The target is an HTH luxR-type domain-containing protein from Pseudomonas: MNNSIRTRESLYANPAHPLPQPMPTLTKKEQEILEWCARGKTSAEIALILNRSETTINFHMSNLRTKFDVTSRHAAVLKAIKLGLTLLP

The starting design is a 93-residue minibinder: QTFAEEIEAALAEGGPAGQEEVYATVMQMTLEDLKELSLKLLKKTLKTLEDFRNKFIEEQIAMGIPDLKEYEYILSQFKKLIKMVKKAIKAAQ

Here is the predicted structure of the unmutated complex.
């Protein structure tokens, strides 16, 4: 019965589940958004900079968090810095 | 931390950040994962995804939908996730 309860971590420990990529592939939009996030911009600020809606930015941030396998926006930025995917701390 | 715990934390965060967290978590879940959630949590998840989608639509219309292809893509992604959560709710009733 306990084997039916899944967690984010168990997805990648399960032999039948594909291993996470060692380096996520980012779209150009995701790269732009991540770089502004690394500079401390909010979604509202990024939306103004990129002429997008705030919810568009939030949608792409959710995809970034999924690609980095993290639970927070801050963790996604930190992981991207560690992997050399952004030019700025 | 279970998917249920992640969703509960995202709901407690609330606002745009909470919506983003709920979406990201559900994107990694199967229908079987969703069926393990309580009905109460499923309904809160559904409302959060619908609020996120509706706010996206409102903002896009206000801007004149500057990129139609991106708009249609994002709506299709919301539709897929919302449909999956609705299936889990029906299974729990």
């Amino acid at each position: 019965m306990n084997n039916s309860i899944r967690t984010r971590e168990s997805l990648y420990a399960n032999p039948a589940h594909p291993l996470p990529q060692p380096m996520p592939t980012l779209t150009k939009k995701e790269q732009e958004i991540l770089e502004w996030c690394a500079r401390g911009k909010t979604s509202a600020e990024i939306a103004l900079i990129l002429n997008r809606s705030e919810t568009t930015i939030n949608f792409h941030m959710s995809n970034l968090r999924t690609k980095f396998d993290v639970t927070s926006r801050h963790a996604a930025v930190l992981k991207a810095i560690k992997l050399g995917l952004t030019l700025l701390p | 931390q279970t998917f249920a715990e992640e969703i509960e934390a995202a709901l407690a965060e609330g606002g745009p950040a909470g919506q983003e967290e709920v979406y990201a978590t559900v994107m990694q879940m199967t229908l079987e994962d969703l069926k393990e959630l309580s009905l109460k949590l499923l309904k809160k998840t559904l409302k959060t995804l619908e609020d996120f989608r509706n706010k996206f639509i409102e903002e896009q219309i206000a801007m004149g939908i500057p990129d139609l292809k991106e708009y249609e893509y994002i709506l299709s992604q919301f539709k897929k996730l919302i449909k999956m959560v609705k299936k889990a709710i029906k299974a729990a009733q």

The site centers on the target helix running from E54 to T66, where F59 is surrounded by the binder's Y23, F52, Y73, I74, Q77 and F78. Binder helix 4 lies against target S53, T55 and T56, helix 2 meets target S62, R65 and T66, and acidic binder residues pair with target K29 and R52. All structures and outcomes here are computed, and none of the binders has been made or assayed.

The first mutant is A17T/E70Q. A17, in helix 2, has no stable contact, while E70, in helix 5, forms salt bridges with target K29 and R52 and a hydrogen bond with H60. The mutant is a far poorer predicted binder than the start. It cannot be placed reliably on the target. The lost charge is a likely cause, though the substitutions are not separated.

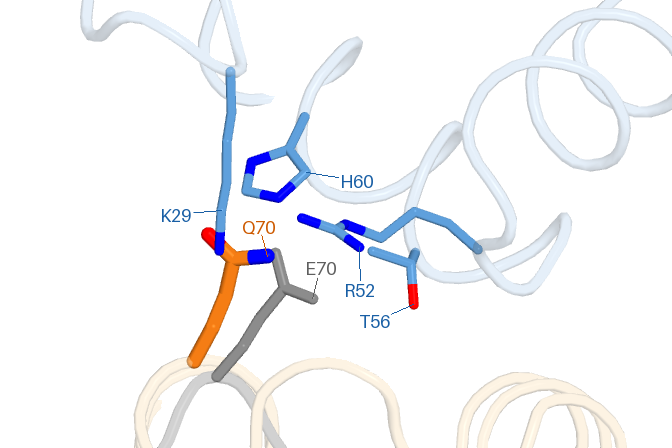
E70Q is overlaid on the starting pose near target K29, R52 and H60, with the old side chain gray, the new one orange and target residues blue. In every panel, a dashed line is a polar contact in that particular model; a bond that most other predictions lack is treated as absent in the text.

E21N changes a helix 2 glutamate that grazes target R65 and T71. It comes out behind the start in the prediction. Asparagine only brushes R65, and binder E20 and A24 lose their packing against target S62, suggesting that the helix sits less well.

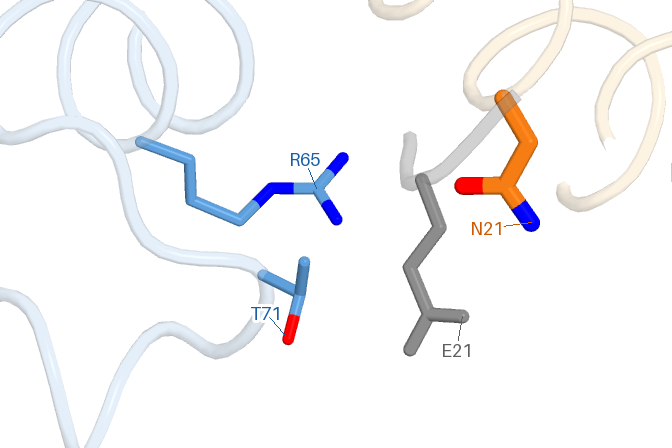
E21N is shown with target R65 and T71.

F52I replaces a helix 4 ring resting on target N58 and F59. The prediction is about level with the start, which remains the running best. Isoleucine merely skims target T55, so the ring's contacts appear dispensable here.

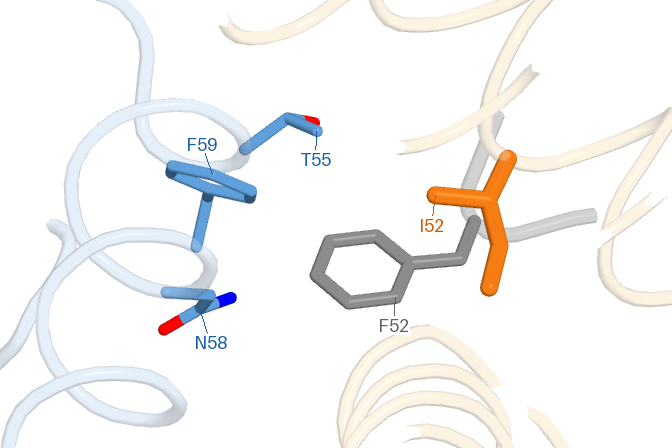
F52I is shown with target T55, N58 and F59.

In E20S/Q60N, the outgoing E20 of helix 2 lies against target M61, S62 and R65 and pairs with R73, while Q60 of helix 4 hydrogen-bonds to target S53 and T56. This mutant is a far better predicted binder and becomes the running best. S20 hydrogen-bonds to target S62, R65 and the backbone of N58, and N60 keeps the glutamine's partners. A small hydroxyl side chain may fit closer to the target helix, but neither substitution can be credited alone.

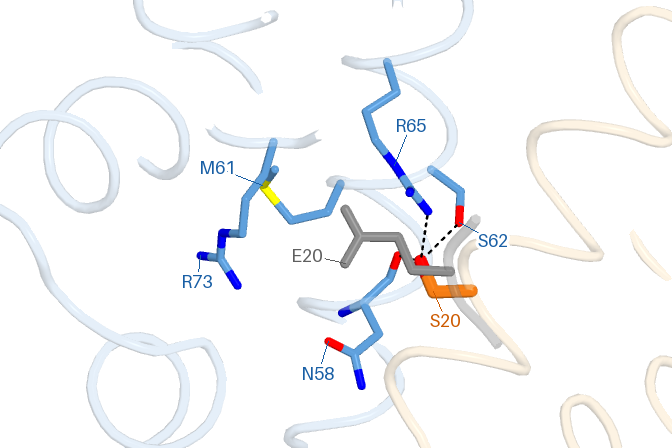
E20S is shown with target N58, M61, S62, R65 and R73.

I74L alters a helix 5 residue packed against target F59. It falls behind the running best in the prediction. Leucine touches both F59 and H60 of the target, but binder S20 loses its bonds to target N58 and R65. The different branching may shift the binder enough to disturb distant contacts.

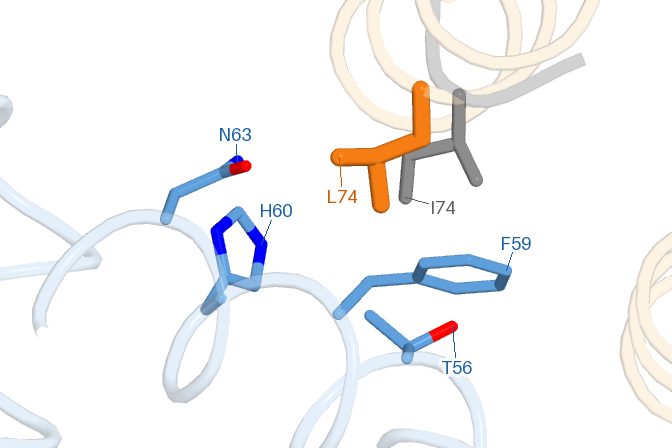
I74L is shown with target F59 and H60.

F56T removes the helix 4 ring covering target T55 and T56. The result is a far poorer predicted binder. Threonine hardly reaches either residue, and binder N60 loses its bond to target S53, so the side chain is probably too short for this space.

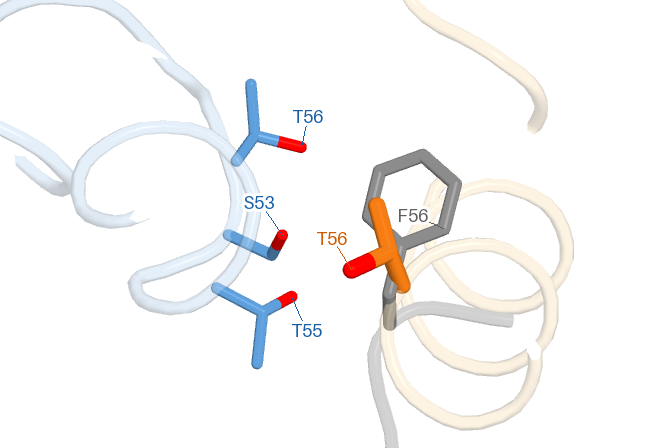
F56T is shown with target S53, T55 and T56.

Q28N shortens a helix 2 residue that, in the running best, touches target T66 and hydrogen-bonds to D69. Predicted binding is essentially unchanged, and Q28 stays. Asparagine makes only glancing contact with target R8, L11 and T66, implying that the bond to D69 contributes little.

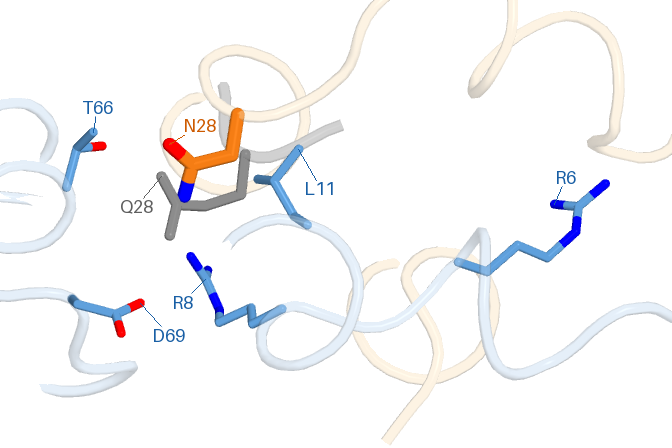
Q28N is shown with target R8, L11, T66 and D69.

E21S returns to the glutamate that brushes target R65. It comes out ahead in the prediction and joins E20S/Q60N in the running best. S21 takes over from S20 in hydrogen-bonding to R65. Since asparagine also removed the charge, though in an earlier background, serine's size and geometry are the likelier explanation.

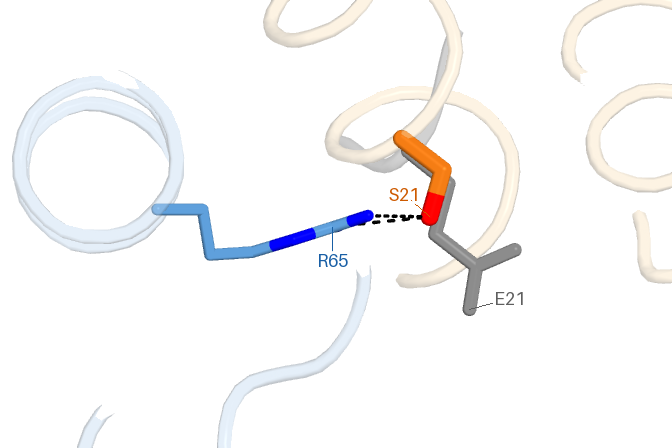
E21S is shown with target R65.

E59R reverses the charge of a helix 4 residue that hydrogen-bonds to both the backbone and side chain of target T55. The mutant is a far poorer predicted binder, with no dependable placement. T55 lies near the start of a helix, where exposed backbone NH groups favor an acceptor, a role the arginine side chain presumably cannot fill.

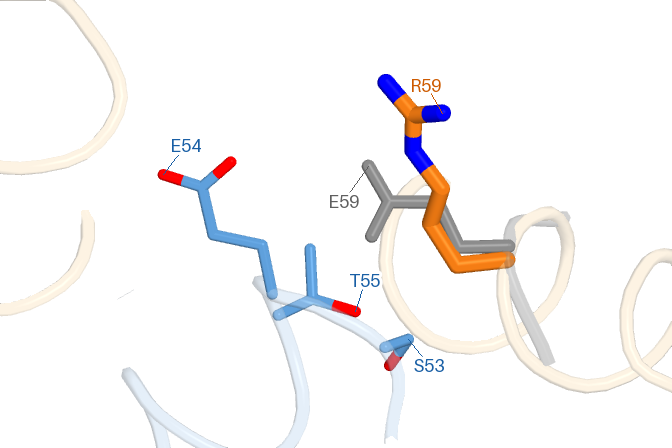
E59R is overlaid on the earlier pose near target S53, E54 and T55.

E59L puts a nonpolar side chain in place of the same partner of target T55. It comes out behind in the prediction. Leucine still rests against T55 but makes no hydrogen bond, which suggests that packing is only part of the glutamate's contribution.

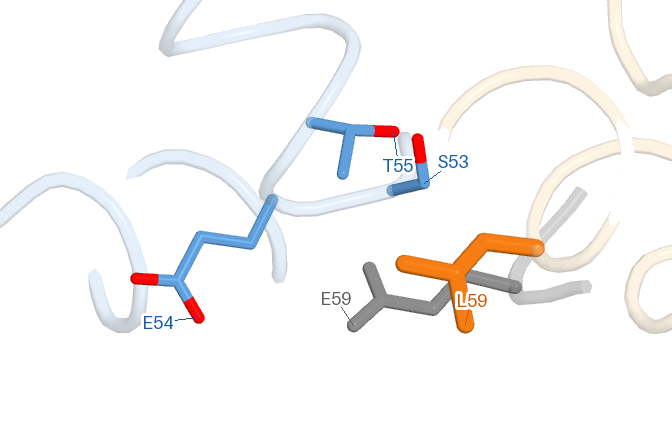
E59L is shown with target S53, E54 and T55.

F56E exchanges the ring over target T55 and T56 for an acid. This is a poorer predicted binder. Glutamate touches and hydrogen-bonds to T56 but leaves T55, and binder N60 again loses its bond to target S53. The new bonds may partly offset the missing ring, explaining a milder loss than with threonine.

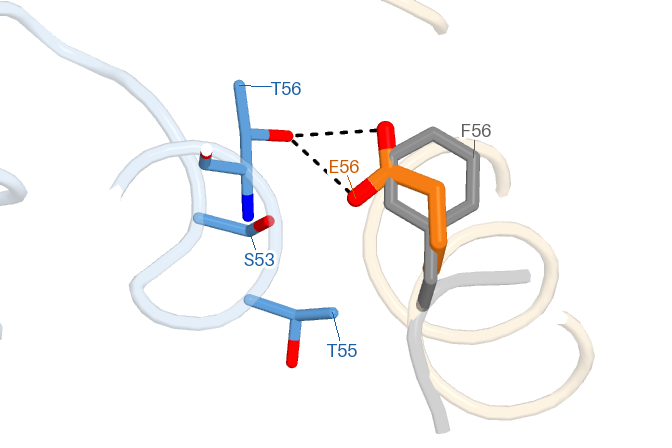
F56E is shown with target S53, T55 and T56.

E59W substitutes a bulky aromatic for the glutamate bonded to target T55. It comes out far behind in the prediction. The binder adopts a different pose, with tryptophan against target A38, H74, V77 and L78 and bonded to the backbone of C37. These contacts probably reflect loss of the original fit more than a useful alternative.

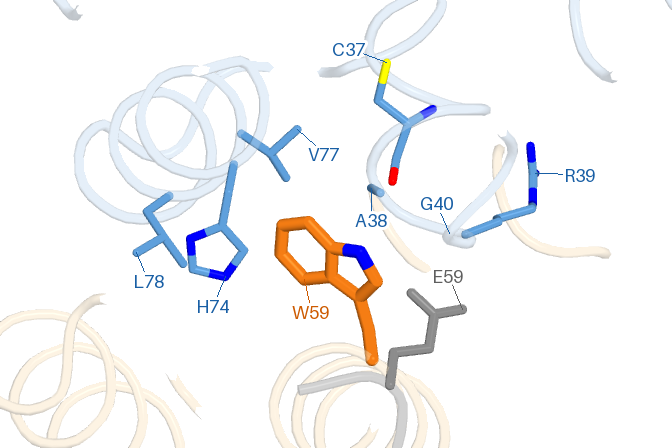
E59W is shown with target C37, A38, H74, V77 and L78.

T2R/M27V changes T2 of helix 1, which has no steady partner, and M27 of helix 2, which grazes target N63 and T66. The prediction is about even, and neither substitution is kept. Binder R2 pairs with target D69 and V27 rests on target T66, but binder Q28 loses its bond to D69, so gains and losses may cancel.

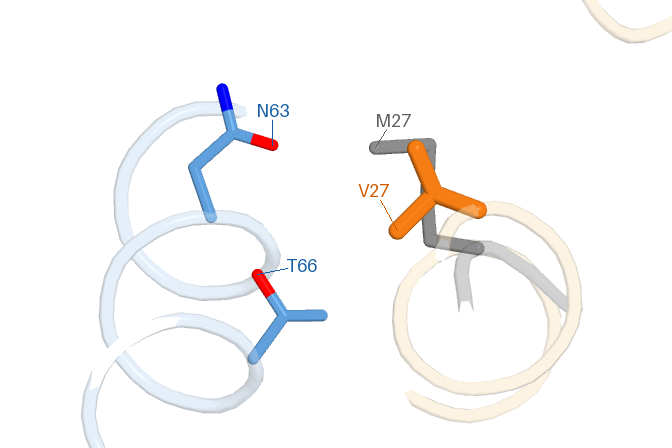
M27V is shown with target N63 and T66.

F3L/E70R alters F3 of helix 1, which lacks a stable contact in the running best, and E70, which pairs with target R52 and hydrogen-bonds to H60. The mutant is a far poorer predicted binder, and its position on the target is uncertain. Repulsion from target K29 and R52 is plausible and fits the result with E70Q, although neither mutant isolates position 70.

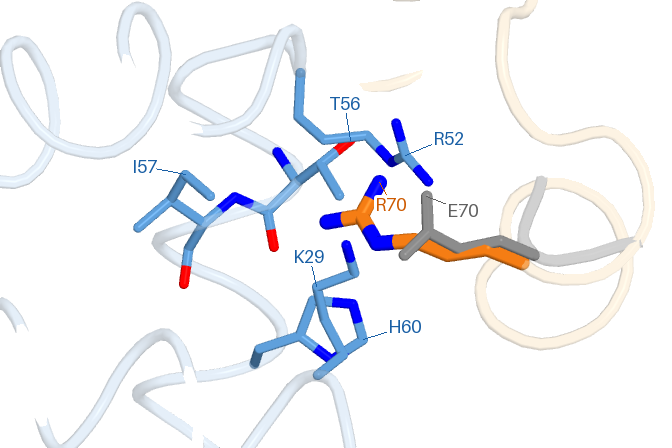
E70R is overlaid on the earlier pose near target K29, R52 and H60.

Y23A removes a helix 2 ring lying against target F59 and S62. It is a better predicted binder and becomes the running best. Alanine scarcely touches S62, but binder M27 now packs against both target residues, and binder S20 against target N58. The tyrosine may have kept its neighbors from settling onto the surface.

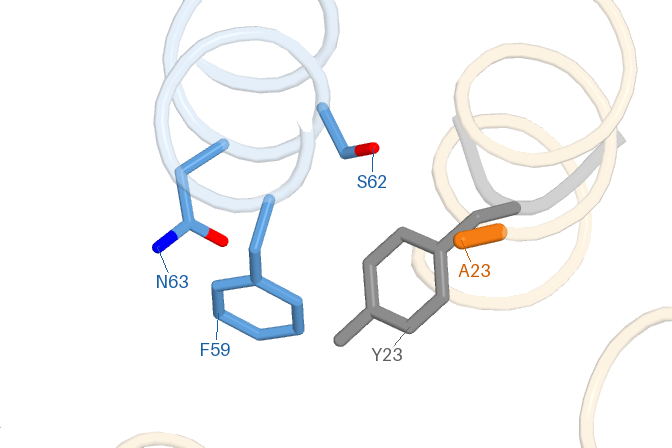
Y23A is shown with target F59, S62 and N63.

F3Y adds a hydroxyl to the helix 1 ring, which now rests on target R6. The prediction hardly moves, and F3 is retained. Tyrosine makes the same contact, so its hydroxyl seems to add nothing.

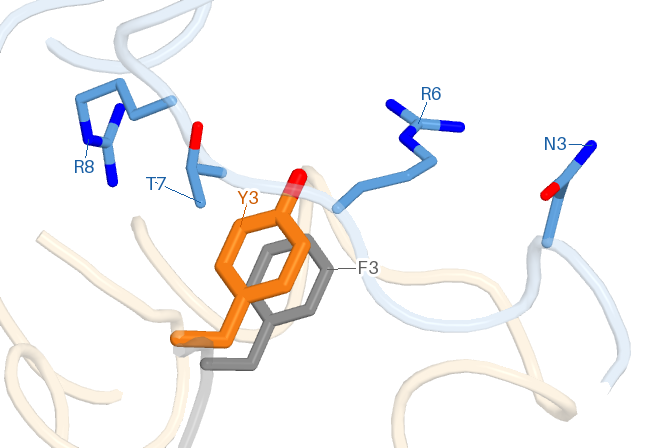
F3Y is shown with target R6, T7 and R8.

E59D shortens the glutamate that touches target S53 and hydrogen-bonds to T55. It comes out about level in the prediction, and E59 stays. Aspartate loses the backbone bond but keeps the one to the T55 side chain. Set beside arginine, leucine and tryptophan, this suggests that a carboxylate bonded to T55 matters more than its exact reach.

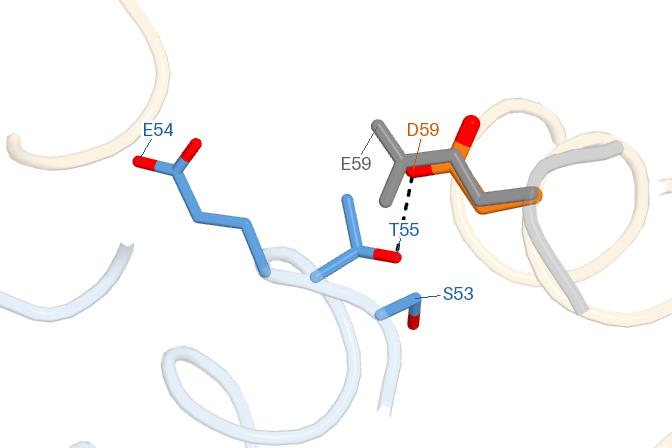
E59D is shown with target S53, E54 and T55.

F52T/I74W changes two residues that touch target F59, with F52 also meeting target T55 and N58. The mutant comes out far behind in the prediction and has no reliable pose. Because F52I was tolerated and I74L was not, crowding by tryptophan is a reasonable guess, but threonine may also contribute.

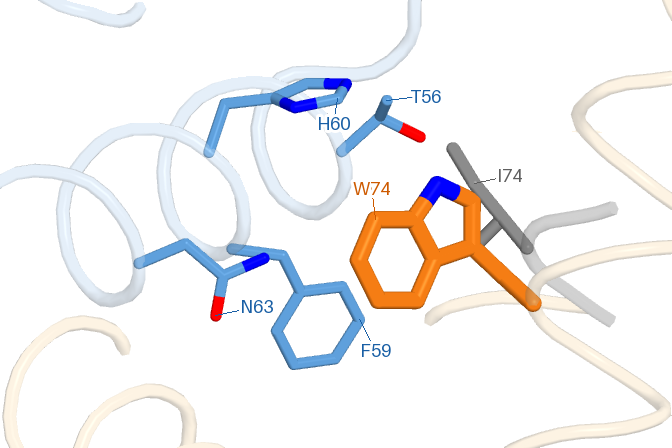
I74W is shown with target T56, F59, H60 and N63.

The best design overall, a far better predicted binder than the start with a confidently modelled interface, carries E20S/E21S/Y23A/Q60N: QTFAEEIEAALAEGGPAGQSSVAATVMQMTLEDLKELSLKLLKKTLKTLEDFRNKFIEENIAMGIPDLKEYEYILSQFKKLIKMVKKAIKAAQ

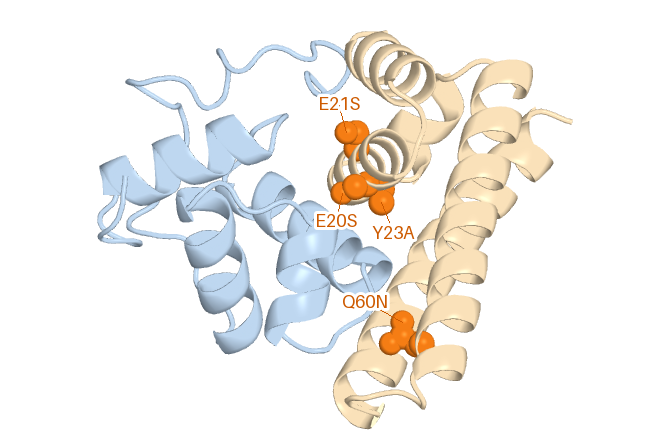
The final complex shows the target in pale blue and the binder in pale orange, with the side chains of E20S/E21S/Y23A/Q60N as orange spheres.

The predictions favor small side chains where binder helix 2 meets target N58, S62 and R65: serine at 21, alanine at 23, which appears to make room for M27, and serine at 20, examined only together with N60. On helix 4 they favor phenylalanine at 56 to cover target T55 and T56, and either glutamate or aspartate at 59 to bond with T55. On helix 5 they favor isoleucine at 74 against target F59 and, judging from paired substitutions, glutamate at 70 facing target R52 and H60.

Binder positions 2, 3, 27, 28 and 52 each tolerate some change without predicted gain. The substitutions to avoid, by these predictions, are those that remove the acid at 59 or probably at 70, trade the ring at 56 for a polar side chain, reshape I74, or put asparagine at 21.